# Shaping a helical minibinder against MlaB, mutation by mutation

The starting design was an 88-residue minibinder that laid its second and third helices across MlaB, a component of an intermembrane phospholipid transport system in Pseudomonadota. All the structures and binding outcomes here were computed, and none was measured.

Target sequence: MSESLSWMQTGDTLALSGELDQDVLLPLWEMREEAVKGITCIDLSRVSRVDTGGLALLLHLIDLAKKQGNNVTLQGVNDKVYTLAKLYNLPADVLPR

Starting binder: MSERERILQKLIEKVAAKLSPKQRKKFLRLARKQAELAFAIIDLIEKIVEKYVPPEQRELVEKFLEDLYIMALRQIRKIYERIVKESQ

Folding the sequences together gives this model.
Amino acid sequence: MSESLSWMQTGDTLALSGELDQDVLLPLWEMREEAVKGITCIDLSRVSRVDTGGLALLLHLIDLAKKQGNNVTLQGVNDKVYTLAKLYNLPADVLPR
Amino acid sequence: MSERERILQKLIEKVAAKLSPKQRKKFLRLARKQAELAFAIIDLIEKIVEKYVPPEQRELVEKFLEDLYIMALRQIRKIYERIVKESQ
């Protein structure tokens, strides 16, 4: 049985699984620096749902990786994630393609 | 520390005072982490808005920031309710 949000780093990819929503962010938040260490890709293909809080954490992880010296691409992103960012009028480049 | 963040921290302490010592320790740990998460992201988005978003296009991004603050309040309330329920 998996938790509602889990993550695993495989090579240079951080793979997220489950729901990326406000109720389940704290474990990943607490481990954020280790989770993004050395990555160049975040894989969302196993993420079933993203809400405002989940989008916010995702943006922070992308920025944190950049501060560690790595540009990150996103993989397996549901179009609803980009739609949510657009609804809030976030600059297009906050979510790399 | 922003005034909104200071107000949130005082609210967390006020709510914690209603709990037993063991409950208070758990509540403070989780609630402070939730506030940290919310304001780390609010600070990031504010920097992006200042650099890249023209003033006439900021209404929806400011709503995003407001929603993040409201999310923190809701999550802190949920943490409190869960801790109280666990002791019943």
């Amino acid at each position: 049985m998996s938790e509602s949000l889990s993550w695993m780093q495989t090579g240079d990819t951080l793979a997220l699984s489950g729901e990326l929503d406000q109720d389940v962010l704290l474990p990943l938040w607490e481990m954020r620096e280790e989770a993004v260490k050395g990555i160049t890709c975040i894989d969302l293909s196993r993420v079933s749902r993203v809400d405002t809080g989940g989008l916010a954490l995702l943006l922070h992880l992308i920025d944190l990786a950049k501060k560690q010296g790595n540009n990150v691409t996103l993989q397996g992103v549901n179009d609803k994630v980009y739609t949510l960012a657009k609804l809030y009028n976030l600059p297009a480049d906050v979510l790399p393609r | 520390m922003s005034e909104r963040e200071r107000i949130l921290q005082k609210l967390i302490e006020k709510v914690a005072a209603k709990l037993s010592p063991k409950q208070r320790k758990k509540f403070l740990r989780l609630a402070r982490k939730q506030a940290e998460l919310a304001f780390a992201i609010i600070d990031l988005i504010e920097k992006i808005v200042e650099k890249y978003v023209p003033p006439e296009q900021r209404e929806l991004v400011e709503k995003f920031l407001e929603d993040l603050y409201i999310m923190a309040l809701r999550q802190i309330r949920k943490i409190y309710e869960r801790i109280v329920k666990e002791s019943q």

On the binder's helix 2, L37 rested against the target's L25, L26 and W29, while E36 and A40 also met that tryptophan. Farther along, I41 reached the target's A56 and H60. On helix 3, F64 nestled among the target's T52, L55, A56, L59, Y88 and L90. Polar links surrounded these contacts: binder K33 paired with target E30, binder D67 with target Y88, and binder Q75 and K78 with the target loop carrying Q22 and D23.

Each candidate was built on the best design so far and compared with it.

## 1. K78N

Predicted engagement of the target waned with K78N. The lysine on helix 3 had formed a salt bridge with the target's D23, which the shorter, neutral asparagine only grazed. Binder Q75 also lost its hydrogen bond to target Q22. Losing the charge pair was the likeliest cost, and K78 stayed.

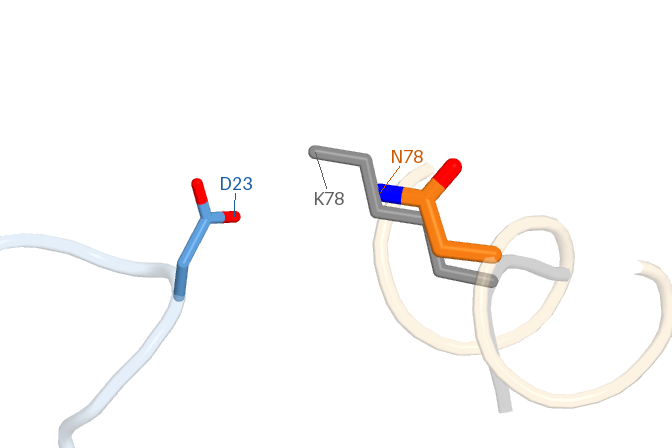
K78N beside the target's D23, with the old side chain in gray, the new one in orange and the target residue in blue. In every panel, a dashed line is a polar contact in that particular model; the text counts only contacts that most of the models share.

## 2. L37K

Relative to the best design so far, L37K was predicted to strongly disfavor complex formation. Leucine on helix 2 had covered the target's L25, L26 and W29, and with lysine there the binder could not be placed reliably. Burying a charge against such a greasy patch is usually expensive, which probably explained the result. The mutation was dropped.

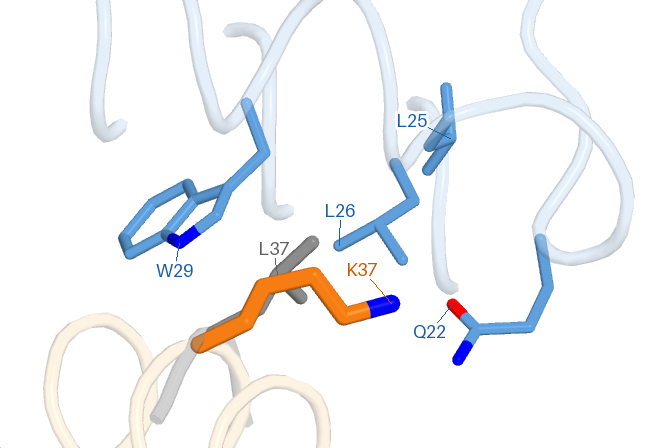
L37K with the target's Q22, L25, L26 and W29.

## 3. L60I

Basically, L60I pushed modelled binding downward. Both isomers touched the target's Y88 and N89 from the start of helix 3, but neighboring binder V61 lost its backbone hydrogen bond to target Y88 and its contact with L90. Contacts on helix 2 shifted too. Isoleucine branches closer to the backbone and may have nudged the helix out of position, so L60 remained.

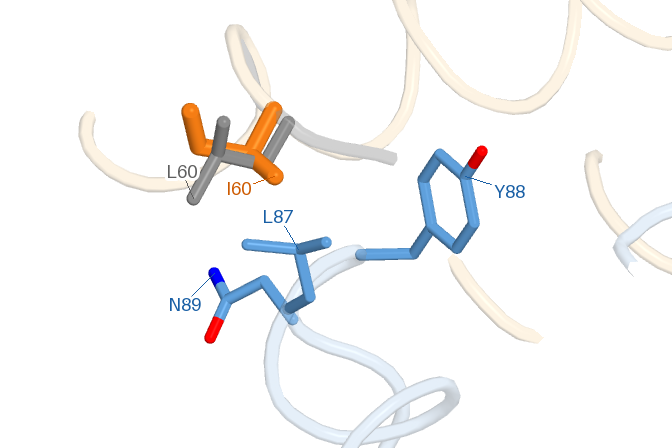
L60I near the target's L87, Y88 and N89.

## 4. K33L

Computed engagement of the target intensified with K33L. The helix 2 lysine had formed a salt bridge with the target's E30. Leucine still touched E30 and also reached the target's L26 and W29, while binder R29 took over the salt bridge. The design thus seemed to gain hydrophobic coverage without giving up a charge pair. K33L was carried forward.

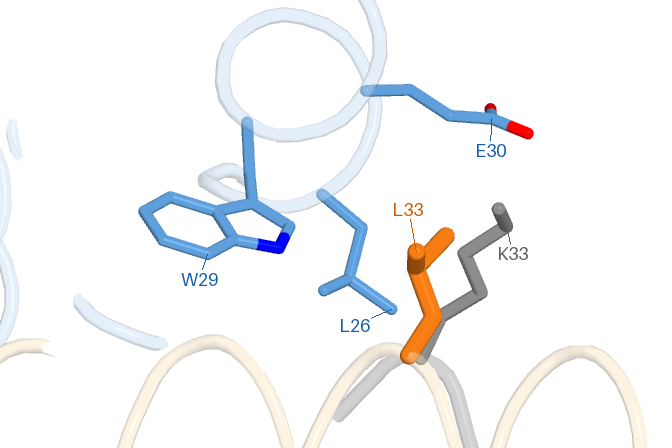
K33L with the target's L26, W29 and E30.

## 5. Q75S

Compared with the K33L design, Q75S was predicted to make complex formation much less favorable. Glutamine on helix 3 had hydrogen-bonded to the target's Q22 and D23, whereas serine hardly reached either. Binder R74 also lost a hydrogen bond to target Q22, and binder L33 slipped off target W29. Serine, though polar, was apparently too short for the job, and Q75 stayed.

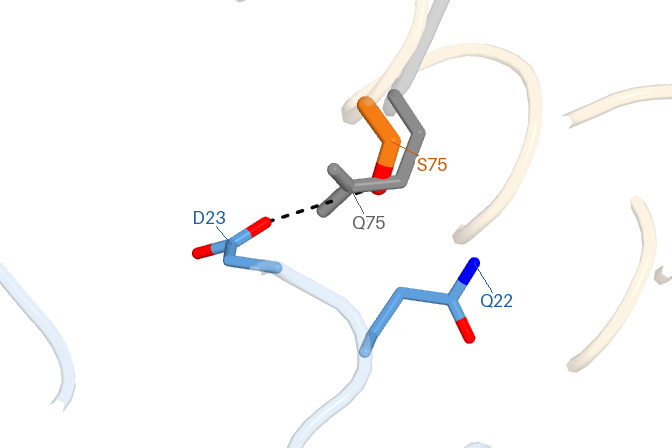
Q75S beside the target's Q22 and D23.

## 6. Q34W

Q34W moved predicted binding downward. Glutamine on helix 2 had leaned on the target's L26, and tryptophan spread onto Q22 and L25 as well. However, binder L37 lost touch with target L25, and binder R74 lost its bond to target Q22. The bulky ring may have made its new contacts by crowding out better ones. It was not kept.

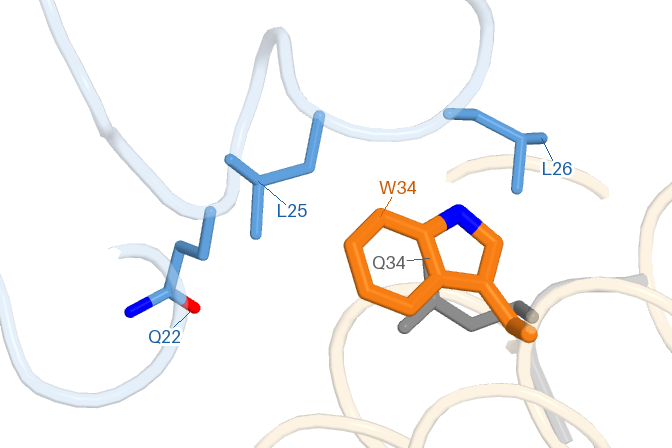
Q34W with the target's Q22, L25 and L26.

## 7. L37I and V61Y

Modelled engagement waned sharply with L37I and V61Y together. On helix 2, isoleucine kept the target's W29 but traded L25 for L26. On helix 3, tyrosine still touched the target's N89 and L90, but a hydrogen bond to the N89 backbone replaced valine's backbone link to Y88. The salt bridge from binder R29 to target E30 also disappeared. Either change of shape could have upset the fit, and both were dropped.

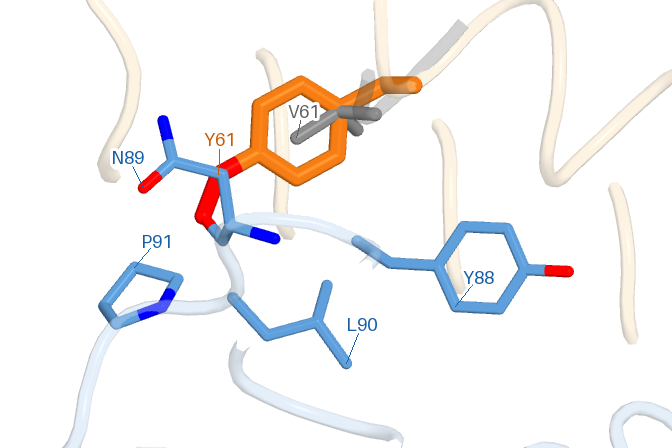
V61Y among the target's Y88, N89, L90 and P91.

## 8. R29M and I79Y

Relative to the best design so far, R29M with I79Y was predicted to strongly disfavor the complex. Methionine on helix 2 gave up arginine's salt bridge to the target's E30 and found no lasting partner. Tyrosine on helix 3 settled against the target's L26, which isoleucine had only brushed, but binder R74 and Q75 lost hydrogen bonds to target Q22 and D23, respectively. The polar losses plausibly outweighed the new packing, though neither mutation was tested alone. Neither was retained.

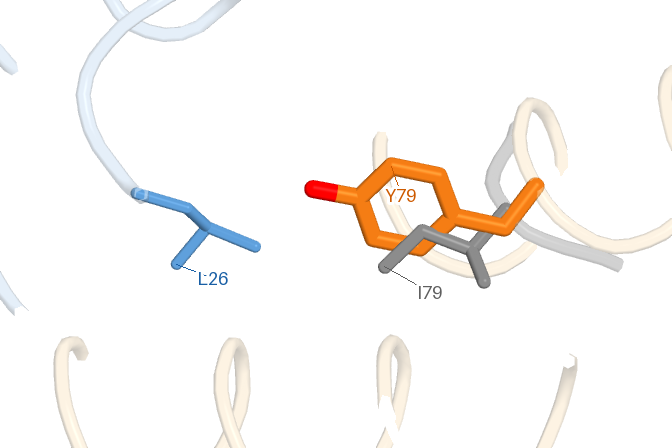
I79Y next to the target's L26.

## 9. V61A and F64V

Together, V61A and F64V drove computed binding far downward. Of the target pocket that phenylalanine had filled from helix 3, valine reached only T52 and Y88. Alanine at binder position 61 held no consistent contact where valine had met the target's Y88, N89 and L90, and binder I48 and V53 came away from target P91. An underfilled pocket was a reasonable suspect, but the two effects could not be separated. Both mutations were discarded.

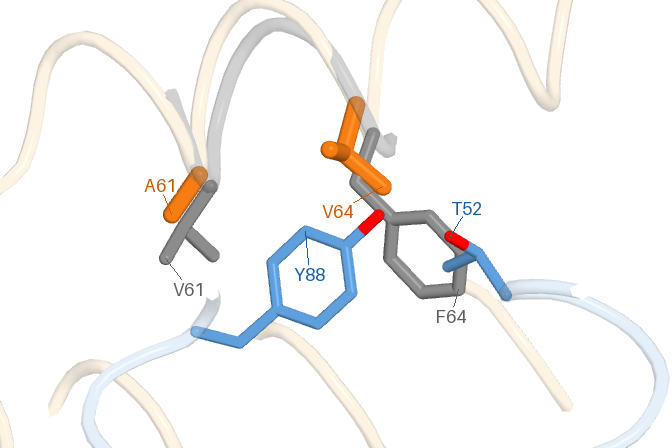
F64V and V61A with the target's T52 and Y88, the old binder overlaid on the new pose.

## 10. E36Q

Predicted engagement persisted essentially unchanged with E36Q. Glutamine on helix 2 preserved glutamate's packing and hydrogen bond with the target's W29 but lost a salt bridge to target R32. That suggested this particular charge pair added little. With no clear gain, E36 stayed.

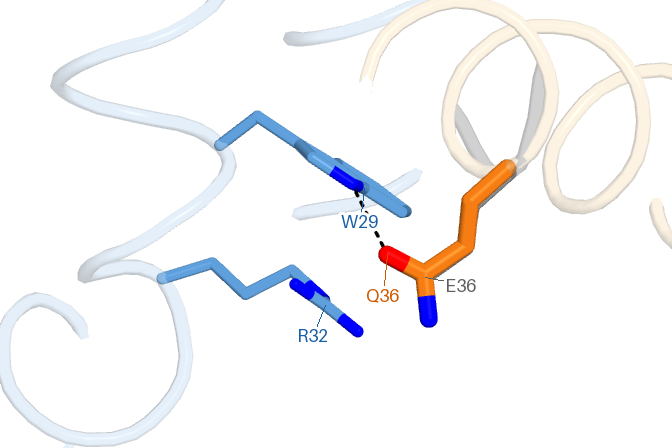
E36Q beside the target's W29 and R32.

## 11. D67L

Set against the best design so far, D67L was expected to disfavor complex formation. Aspartate on helix 3 had hydrogen-bonded to the target's Y88, while leucine could only rest against it. Even with a new contact between binder I45 and target L90, the packing apparently failed to repay the lost bond. D67 was retained.

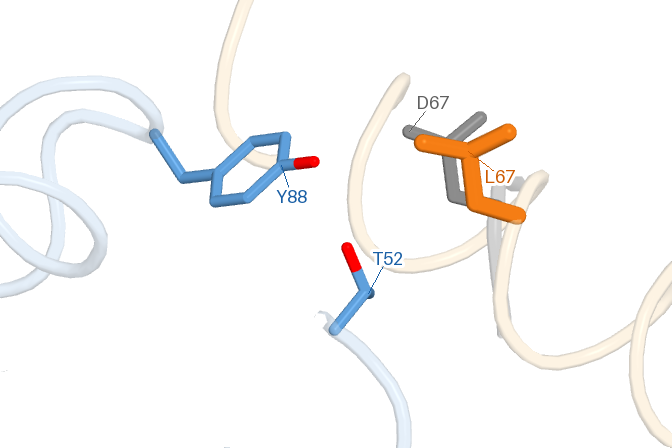
D67L with the target's T52 and Y88.

## 12. L37G

Basically, L37G sent predicted binding steeply downward. Glycine removed the side chain that had covered the target's L25 and W29, and no dependable bound arrangement emerged. It may also have loosened helix 2. As with lysine, the result pointed to a need for hydrophobic bulk here, and the candidate was set aside.

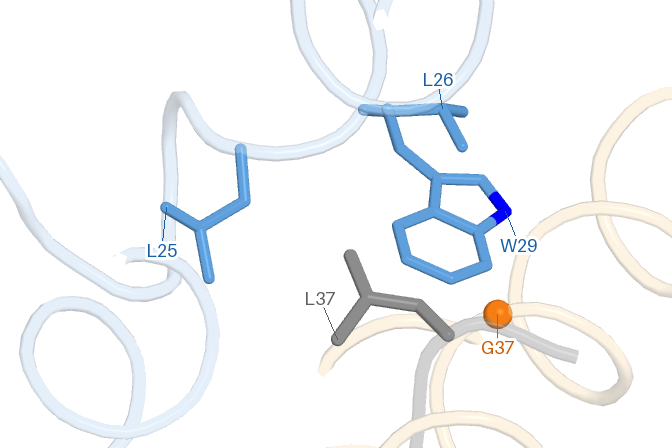
L37G facing the target's L25, L26 and W29.

## 13. K63R

Modelled engagement held about steady with K63R. Lysine and arginine alike only skimmed the target's Y88 from helix 3. Exchanging one positive side chain for another at the fringe presumably gave the target little to respond to, and K63 remained.

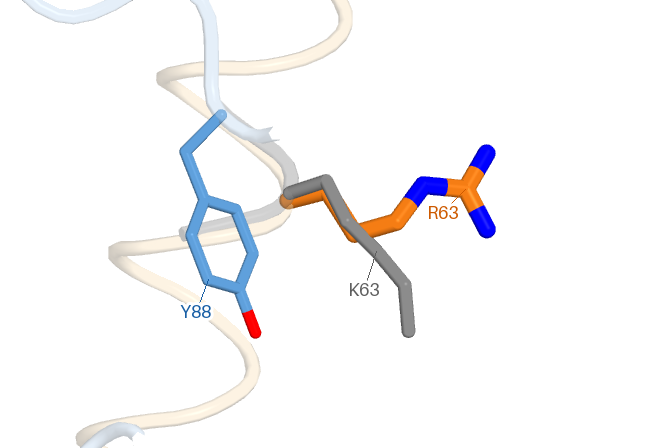
K63R near the target's Y88.

## 14. M71V

Relative to the best design so far, M71V was computed to disfavor the complex. Methionine on helix 3 had spanned the target's Q22 and G53, but valine reached only Q22. Binder F64 also lost contact with target A56, and binder R74 lost its bond to target Q22. The site seemed to need more reach than valine offered, so M71 stayed.

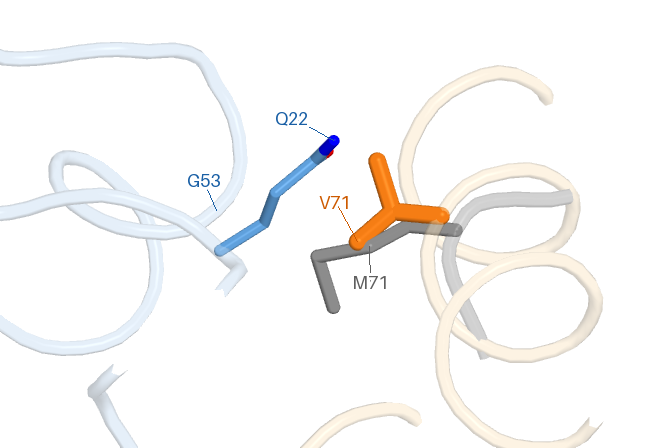
M71V with the target's Q22 and G53.

## 15. L37M

L37M pushed predicted binding upward. In the K33L design, this helix 2 leucine had touched the target's L25 and W29, and methionine added L26. Its flexible, unbranched chain probably followed the patch more closely while supplying the hydrophobic character that lysine and glycine lacked. The gain came even though binder V61 lost its packing with target N89 and L90, and binder R74 its bond to target Q22. L37M was carried forward alongside K33L.

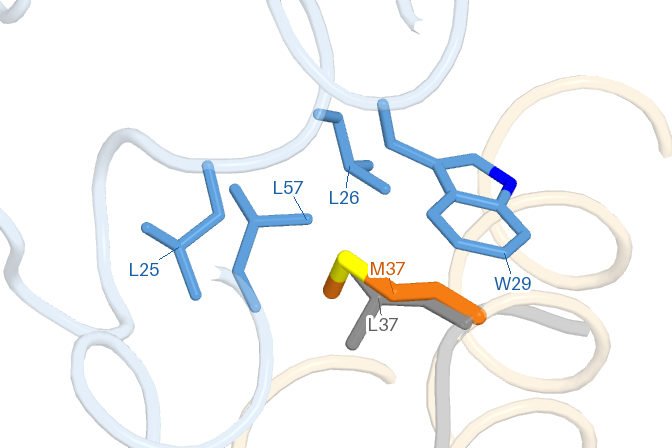
L37M among the target's L25, L26, W29 and L57.

## 16. I41N and V61P

Computed engagement intensified when I41N and V61P were added. On helix 2, asparagine kept isoleucine's contact with the target's A56 and replaced its packing against H60 with a hydrogen bond. Proline touched the target's N89, while valine's backbone bond to Y88 was gone. It sat near the start of helix 3, where helices tolerate proline best.

Elsewhere, binder L44, Y52 and L68 gained contacts with target L59, P91 and T52, respectively, while binder F64 left target L59 and binder Q75 lost its bond to target Q22. The new hydrogen bond or a modest reseating could have helped, but neither mutation could be credited alone. Both were kept.

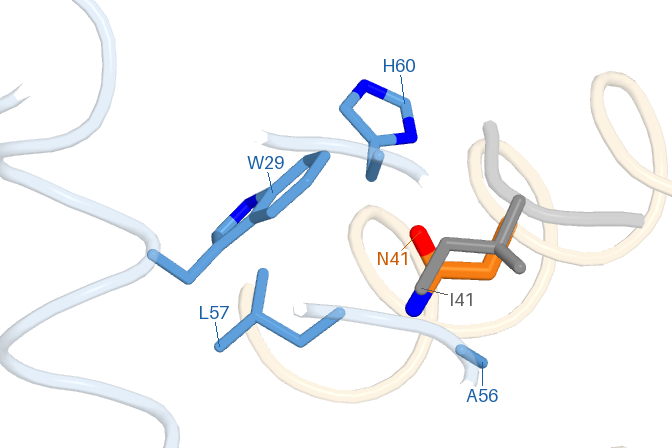
I41N with the target's W29, A56, L57 and H60.

## The final design

The best design overall carried K33L, L37M, I41N and V61P. It was predicted to bind far better than the start, with a confidently modelled interface.

Final binder: MSERERILQKLIEKVAAKLSPKQRKKFLRLARLQAEMAFANIDLIEKIVEKYVPPEQRELPEKFLEDLYIMALRQIRKIYERIVKESQ

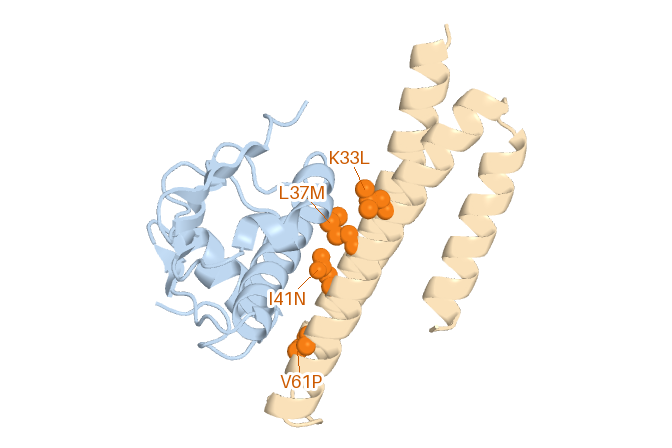
The whole final complex, with the target in pale blue, the binder in pale orange and the side chains of K33L, L37M, I41N and V61P as orange spheres.

## What MlaB wants from a binder

The predictions favored two hydrophobic anchors. One covered the target's L25, L26 and W29, best served by leucine at binder position 33 and methionine at 37. The other was the binder's aromatic F64, seated between the target's T52–A56 stretch and its Y88 and L90, although F64 was changed only as part of a pair. Nearby, the binder's L60 and M71 fared better than replacements branched close to the backbone.

Around those anchors, the predictions favored polar side chains able to reach their partners: binder Q75 and K78 for the target's Q22–D23 loop, D67 for target Y88, and probably R29 for target E30. Binder N41 and P61 were favored as a combination, while positions 36 and 63 tolerated conservative swaps.

The changes to avoid, by these predictions, were lysine or glycine at binder position 37, shorter side chains facing the target's Q22 and D23, and a greasy residue in place of D67. Extra aromatic bulk was no shortcut either: tryptophan at binder position 34 touched more of the target yet lowered predicted binding.